The target is a winged helix-turn-helix domain-containing protein from Bacillaceae, or possibly one domain of it.

Target sequence: MSNEYVLKKSSSIPLYKQIYENIKHKIMNGEWTVGTTLPTQRELARMFKVNRSTIVYALGELTGDGLIEATIGKGTVVVTNTCGYFLPLYNLIGMVM

Starting minibinder, 63 residues: SLAELLRRAGPRTARFALAFIQQTIQEVKEDQEEGENAGEDERETIEAAIQVFLAFLRRKLAQ

Computed backbone of the complex, before any changes:
């Protein structure tokens, strides 16, 4: 089944950004929960049918947003599902003080 | 310099960025048994990881 991994290659939107939005949506919807290990970069490249470098750029954007974190020897893990929409309680307390 | 960027970004930020590069290198090495040893694909993948690393550092320093 490949319905959630189909990219629009004729679109003006870069493929890495389409992949970024796809994975971000899966995290936000709870399909990939906090603590879930993502497929490998090779597996993602096969699933989306793109070069691995395209996956690296997409994962880089997700890492920059704080949604995932690479752990050496353990792969890439979902670390939050709140892309800045909710402040963690400790950050909120710090802002008030 | 790279050393100055790492120093200014802080140790937590540097560890996140370096872990991404190290994980990417590990996965490329694991793929070498696939017969996909064109070299160019591996180089592009590692270069992409380096660019992501640098972009992450610059993003943190802009804050």
């Amino acid at each position: 089944m490949s319905n959630e991994y189909v990219l629009k290659k004729s679109s003006s939107i870069p493929l890495y950004k389409q992949i970024y939005e796809n994975i971000k949506h899966k995290i936000m919807n709870g399909e990939w929960t906090v603590g879930t290990t993502l497929p490998t970069q090779r597996e993602l490249a096969r699933m989306f049918k793109v070069n691995r470098s395209t996956i690296v750029y997409a994962l880089g954007e997700l890492t920059g947003d704080g949604l995932i974190e690479a752990t050496i020897g353990k792969g890439t893990v979902v670390v939050t599902n709140t892309c800045g929409y909710f402040l963690p309680l400790y950050n909120l307390i710090g802002m008030v003080m | 310099s790279l050393a100055e960027l790492l120093r200014r970004a802080g140790p937590r930020t540097a560890r996140f960025a370096l872990a991404f590069i190290q994980q990417t290198i590990q996965e490329v090495k694991e793929d070498q048994e696939e017969g996909e040893n064109a070299g160019e694909d591996e180089r592009e993948t590692i270069e992409a990881a380096i660019q992501v690393f640098l972009a992450f550092l610059r993003r943190k320093l802009a804050q």

The site runs from a basic patch at target R42 and R52, across a helical face bearing V56, Y57, L59 and G60, to acidic E61 and D65, with E69 to T76 alongside. The binder meets it with its second and third helices. Every structure here is computed, and every verdict on binding is a prediction from the modeled interface rather than a measurement. Each trial alters the parent sequence, meaning the best design so far.

The first trial makes the replacements A19→G/Q23→Y/Q51→D. In helix 2, A19 rests on target A70 and Q23 on G75, while Q51 in helix 3 grazes Y57. The predicted outcome is an improvement, and the variant becomes the parent sequence. Y23 spans target A70 and G75, G19 almost loses A70, and D51 hydrogen-bonds to Y57. Glycine may leave room for the broad tyrosine ring, although no replacement can be credited alone.

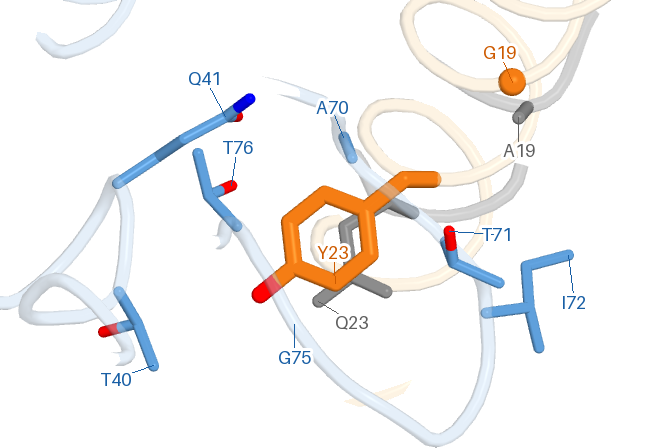
Q23→Y and A19→G are shown near target Q41, A70 and G75, with old side chains gray, new ones orange and target residues blue. Each close-up shows one of several predicted models, with close polar atoms joined by dashes; the text counts only contacts that most of the models share.

Next comes E27→K/D31→P, in helix 2. E27 hydrogen-bonds to the backbone of target Q41 and R42, and D31 forms salt bridges with R42 and R52. The complex is likely far looser than with the parent sequence, which stays. No reliable binding arrangement emerges. Lysine plausibly repels the basic patch, and proline may disrupt the helix.

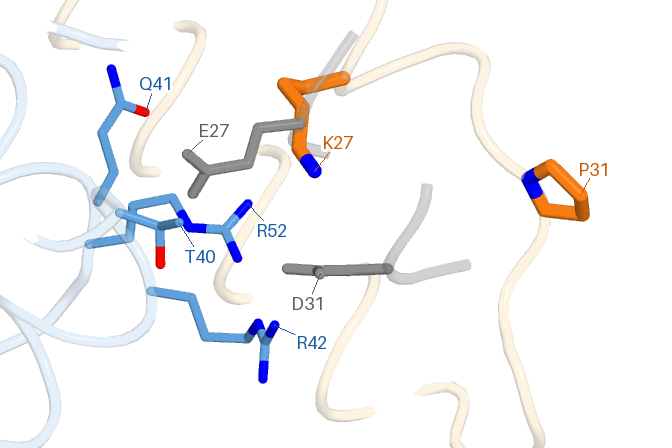
E27→K/D31→P is overlaid on the parent's pose beside target Q41, R42 and R52.

In E36→D/D41→N, loop residue E36 has no lasting target contact, and D41 in helix 3 only brushes target R52. With these replacements, the complex is expected to be about as stable as before, so the parent sequence stands. D36 gains a salt bridge to target R42, while N41 has no steady partner. An exposed ion pair on a loop may add little in competition with water.

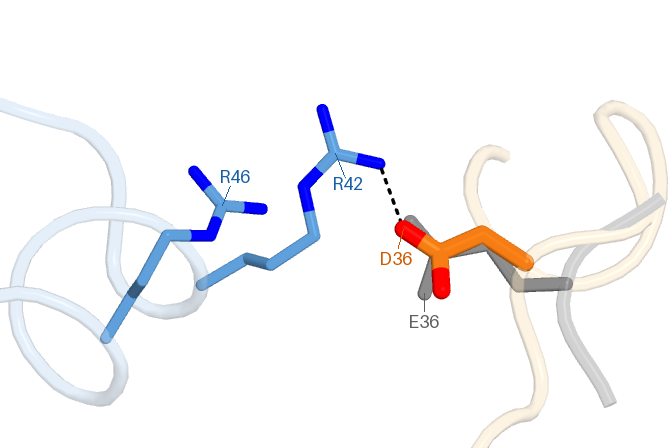
E36→D is shown with target R42 and R46.

F16→H/F20→M alters two aromatic residues of helix 2. F16 lies against target T63, E69 and V79, and F20 covers V56, L59 and G60. The pair is a large predicted loss for binding and is dropped. The binder can no longer be placed with confidence. Polar histidine and flexible methionine may be poor substitutes for flat hydrophobic rings, but their effects cannot be separated here.

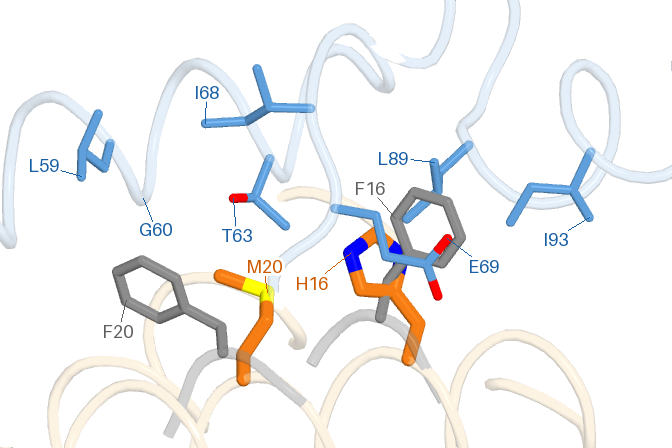
F16→H/F20→M is overlaid on the parent's pose near target L59, G60, T63 and E69.

The next change is E44→L/A48→Y/Q63→L. In helix 3, E44 skims target N51 and S53, and A48 sits against S53, V56 and Y57. The binder's terminal Q63 has no steady contact. The predicted outcome is a decline, and the parent sequence stays. Y48 keeps S53 and Y57 but loses V56, neither leucine engages the target, and binder D51 loses its hydrogen bond. Tyrosine is probably too bulky where the helices approach closely.

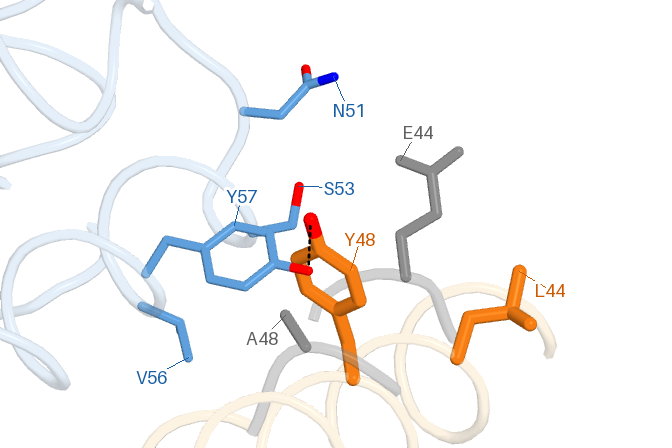
A48→Y and E44→L are shown with target N51, S53, V56 and Y57.

F16→W/E27→A/R59→D spans the interface. F16 touches target T63, E69 and V79, E27 holds the backbone of Q41 and R42, and R59 in helix 3 pairs with E61. This complex is likely much looser, and the variant is discarded. Without a dependable pose, the reasons are conjecture: tryptophan may crowd its site, alanine lacks side-chain hydrogen bonds, and aspartate may repel the target's acids.

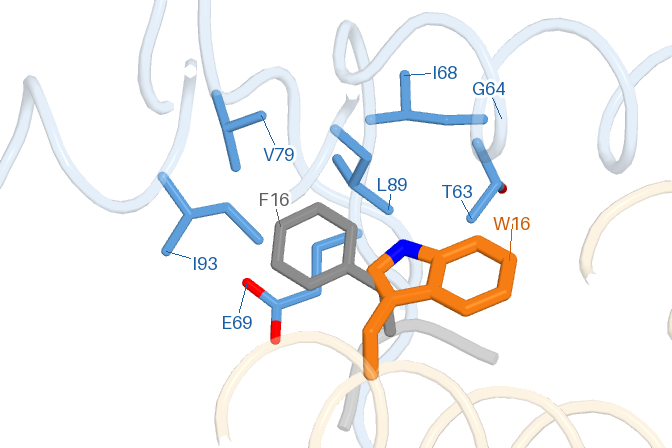
F16→W is overlaid on the parent's pose near target T63, E69 and V79.

E27→Q/D31→F returns to the acids that engage the target's Q41 and R42 backbone and its R42 and R52 side chains. Assuming the binder acquires both replacements, the modeled complex is about as stable as before, and neither is kept. Q27 makes only glancing contacts, while F31 lies against target R42 and hydrogen-bonds to R52 through its own backbone. A ring against arginine may compensate for the lost polar contacts.

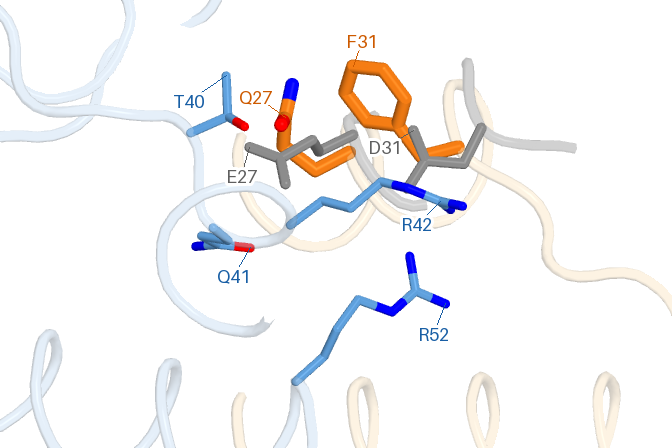
E27→Q/D31→F is shown with target T40, Q41, R42 and R52.

In R12→I/T45→L, R12 of helix 2 has no steady partner, and T45 of helix 3 touches target R52. The pair is a computed loss for binding and is set aside. I12 reaches target Y90 and L45 touches R52 and S53, but binder A48 loses S53. The larger residue at position 45 may disturb the close fit one turn away.

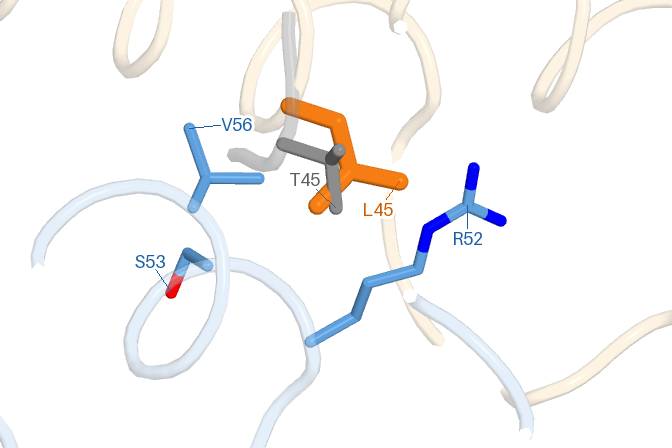
T45→L is shown with target R52, S53 and V56.

The binder next receives F20→L/E27→M/A48→N. F20 covers target V56, L59 and G60, E27 engages T40 through R42, and A48 meets S53, V56 and Y57. Predicted binding declines, leaving the parent sequence in place. The binder settles in a different pose, with L20 touching only V56, M27 lying on R52 and N48 disengaged. Changing several anchors together probably removes what held the original orientation.

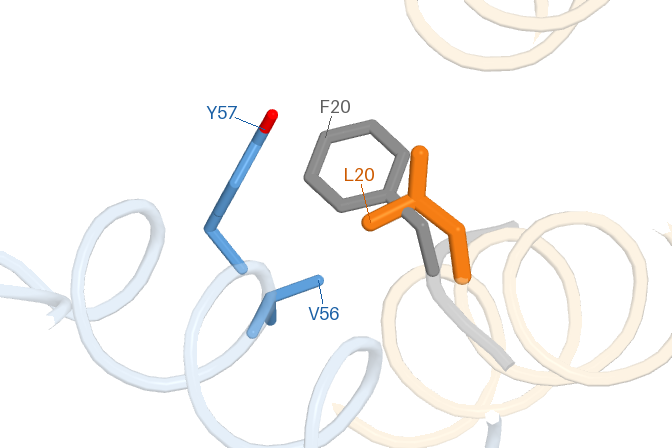
F20→L is shown near target V56 and Y57, with the old binder overlaid on the new pose.

D51→W/R59→N replaces the residues that hydrogen-bond to target Y57 and pair with target E61. The complex is likely about as tight as with the parent sequence, which is retained. W51 merely grazes Y57, and N59 has no lasting contact. This suggests that both polar interactions contribute modestly.

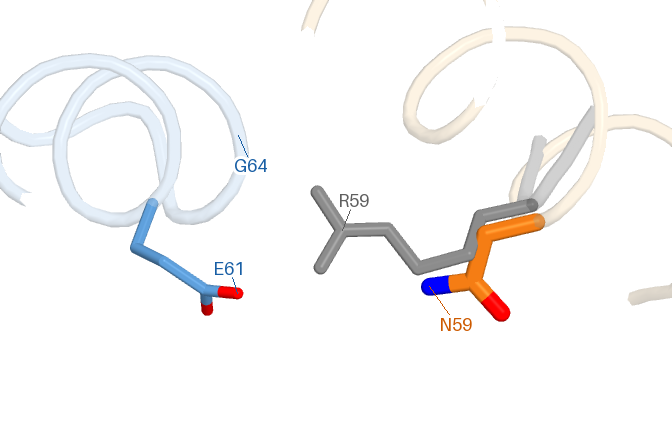
R59→N is shown with target E61 and G64.

F16→I/V52→M changes one residue on each binding helix. F16 contacts target T63, E69 and V79, and V52 contacts Y57 and G60. With both replacements the complex is expected to be more stable, and they are carried forward. I16 keeps only E69, M52 adds E61 to the valine's contacts, and binder R59 gains a salt bridge to target D65. Methionine's reach may fill space along the target helix, and position 16 appears not to need a ring.

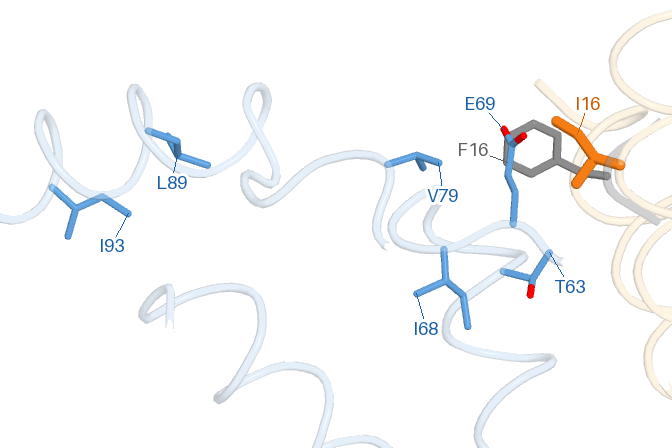
F16→I is shown with target T63, E69 and V79.

In N37→I/F56→I, loop residue N37 brushes target R42, and F56 in helix 3 rests on T63 and G64. The pair is a large predicted gain for binding and enters the parent sequence. I37 only skims target R52, I56 touches T63, and binder F20 now reaches T63 too. A smaller residue at 56 may let the helices seat better, but these modest shifts do not explain the size of the gain.

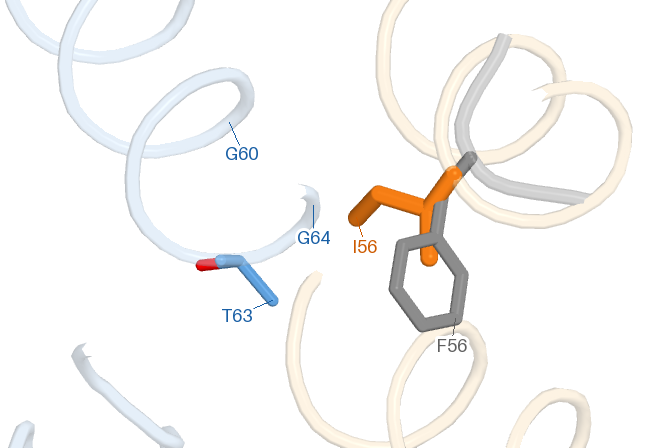
F56→I is shown with target G60, T63 and G64.

E27→D/E44→D shortens two acids. E27 lies against target T40 and Q41 and bonds to the backbone of Q41 and R42, while E44 grazes N51 and S53. The computed outcome is a decline, so both glutamates stay. D27 retains the R42 bond and pairs with R52 but loses T40 and Q41, and D44 remains marginal. Since charge is unchanged, lost reach at position 27 is a plausible cause.

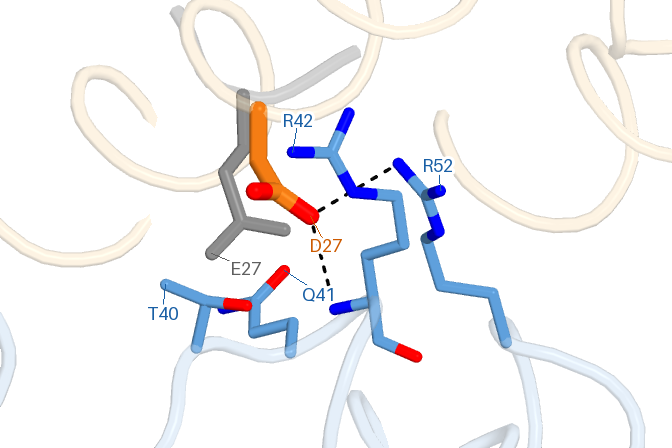
E27→D is shown with target T40, Q41, R42 and R52.

In I21→L/R59→K, I21 of helix 2 has no steady target contact, while R59 touches target G64 and pairs with E61 and D65. The complex is likely tighter, and this variant becomes the parent sequence. K59 keeps G64 and the D65 salt bridge, and L21 stays off the target. The contacts do not explain the gain, which might come from packing within the binder.

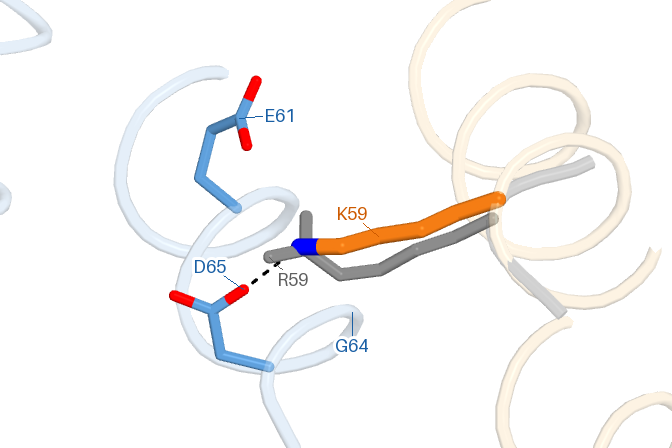
R59→K is shown with target E61, G64 and D65.

Y23→H/T45→M follows. Y23 now lies against target Q41, A70 and G75, and T45 against R52. With this pair the complex is expected to be less stable, and it is not adopted. H23 loses Q41, M45 adds V56, and binder R12 and E27 lose their bonds to target E69 and the R42 backbone, respectively. The smaller ring may underfill its site, while bulk at 45 may again shift the binder.

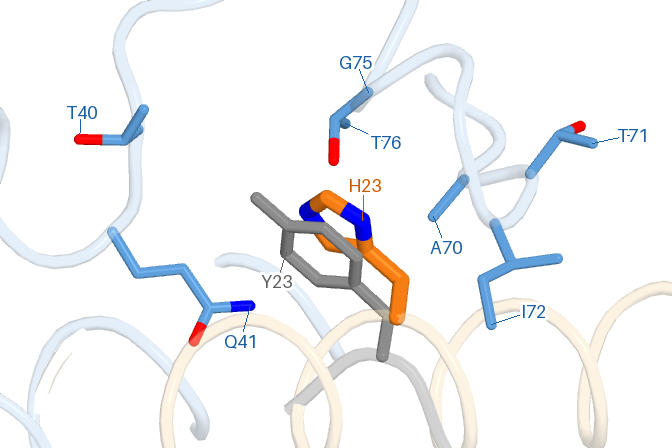
Y23→H is shown with target Q41, A70 and G75.

In I16→A/E36→K, I16 rests on target E69, and E36 lightly touches R42 and R52. The pair is predicted to be roughly binding-neutral, so the parent sequence stands. A16 only skims T63 and E69, and K36 lies against R42 despite their like charges. Position 16 seems to tolerate a small residue, and the loop may be flexible enough to soften the repulsion.

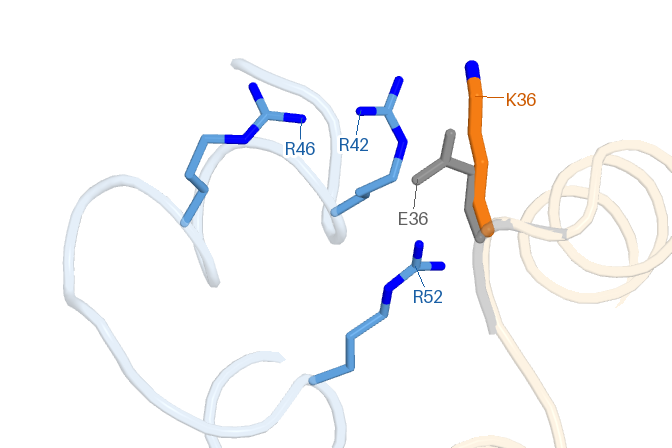
E36→K is shown with target R42, R46 and R52.

Another trial makes F20→I/K59→H. F20 covers target V56, L59 and G60, and K59 touches G64 and pairs with D65. The predicted outcome is a steep decline, and the variant is dropped. I20 keeps L59 but trades V56 and G60 for T63 and A70, while H59 disengages. Because the variant with asparagine at 59 lost its salt bridge without evident cost, the missing ring is the likelier cause.

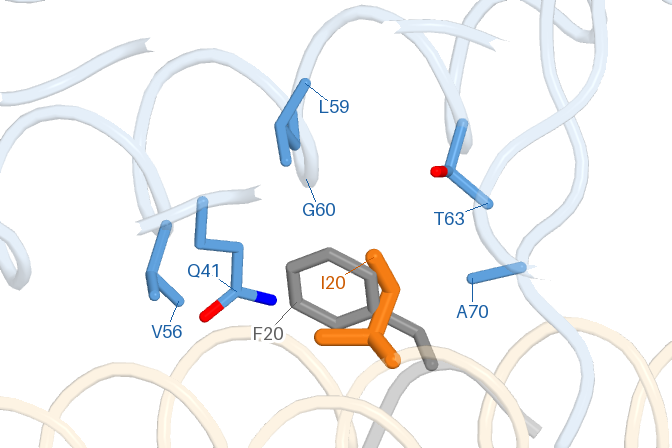
F20→I is shown with target V56, L59, G60, T63 and A70.

The best design overall carries F16→I/A19→G/I21→L/Q23→Y/N37→I/Q51→D/V52→M/F56→I/R59→K. Its interface is modeled with confidence, and it is predicted to bind far better than the start.

Final sequence: SLAELLRRAGPRTARIALGFLQYTIQEVKEDQEEGEIAGEDERETIEAAIDMFLAILRKKLAQ

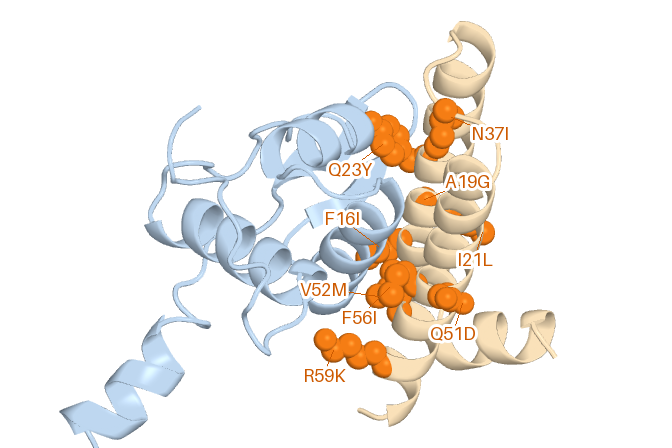
The final complex is shown with the target pale blue, the binder pale orange and side chains that differ from the start as orange spheres.

Because replacements always come in groups, the preferences at single positions are inferences. On binder helix 2, the predictions favor phenylalanine at 20 over target V56, L59 and G60, where the glycine leaves room for a flat ring, and tyrosine at 23 against Q41, A70 and G75. Binder T24 hydrogen-bonds to target Q41, and E27 and D31 complement the basic patch, though glutamine and phenylalanine together do about as well. Position 16 accepts isoleucine or alanine.

On helix 3, the predictions favor small residues at 45 and 48, methionine at 52 along target Y57, G60 and E61, and isoleucine at 56 near T63. Aspartate at 51 and lysine at 59 suit target Y57 and D65, but their polar contacts appear secondary. The changes to avoid are those that accompany predicted losses: removing the ring at 20, shrinking it at 23, enlarging 45 or 48, shortening 27 or making it hydrophobic or positive, and putting proline in helix 2.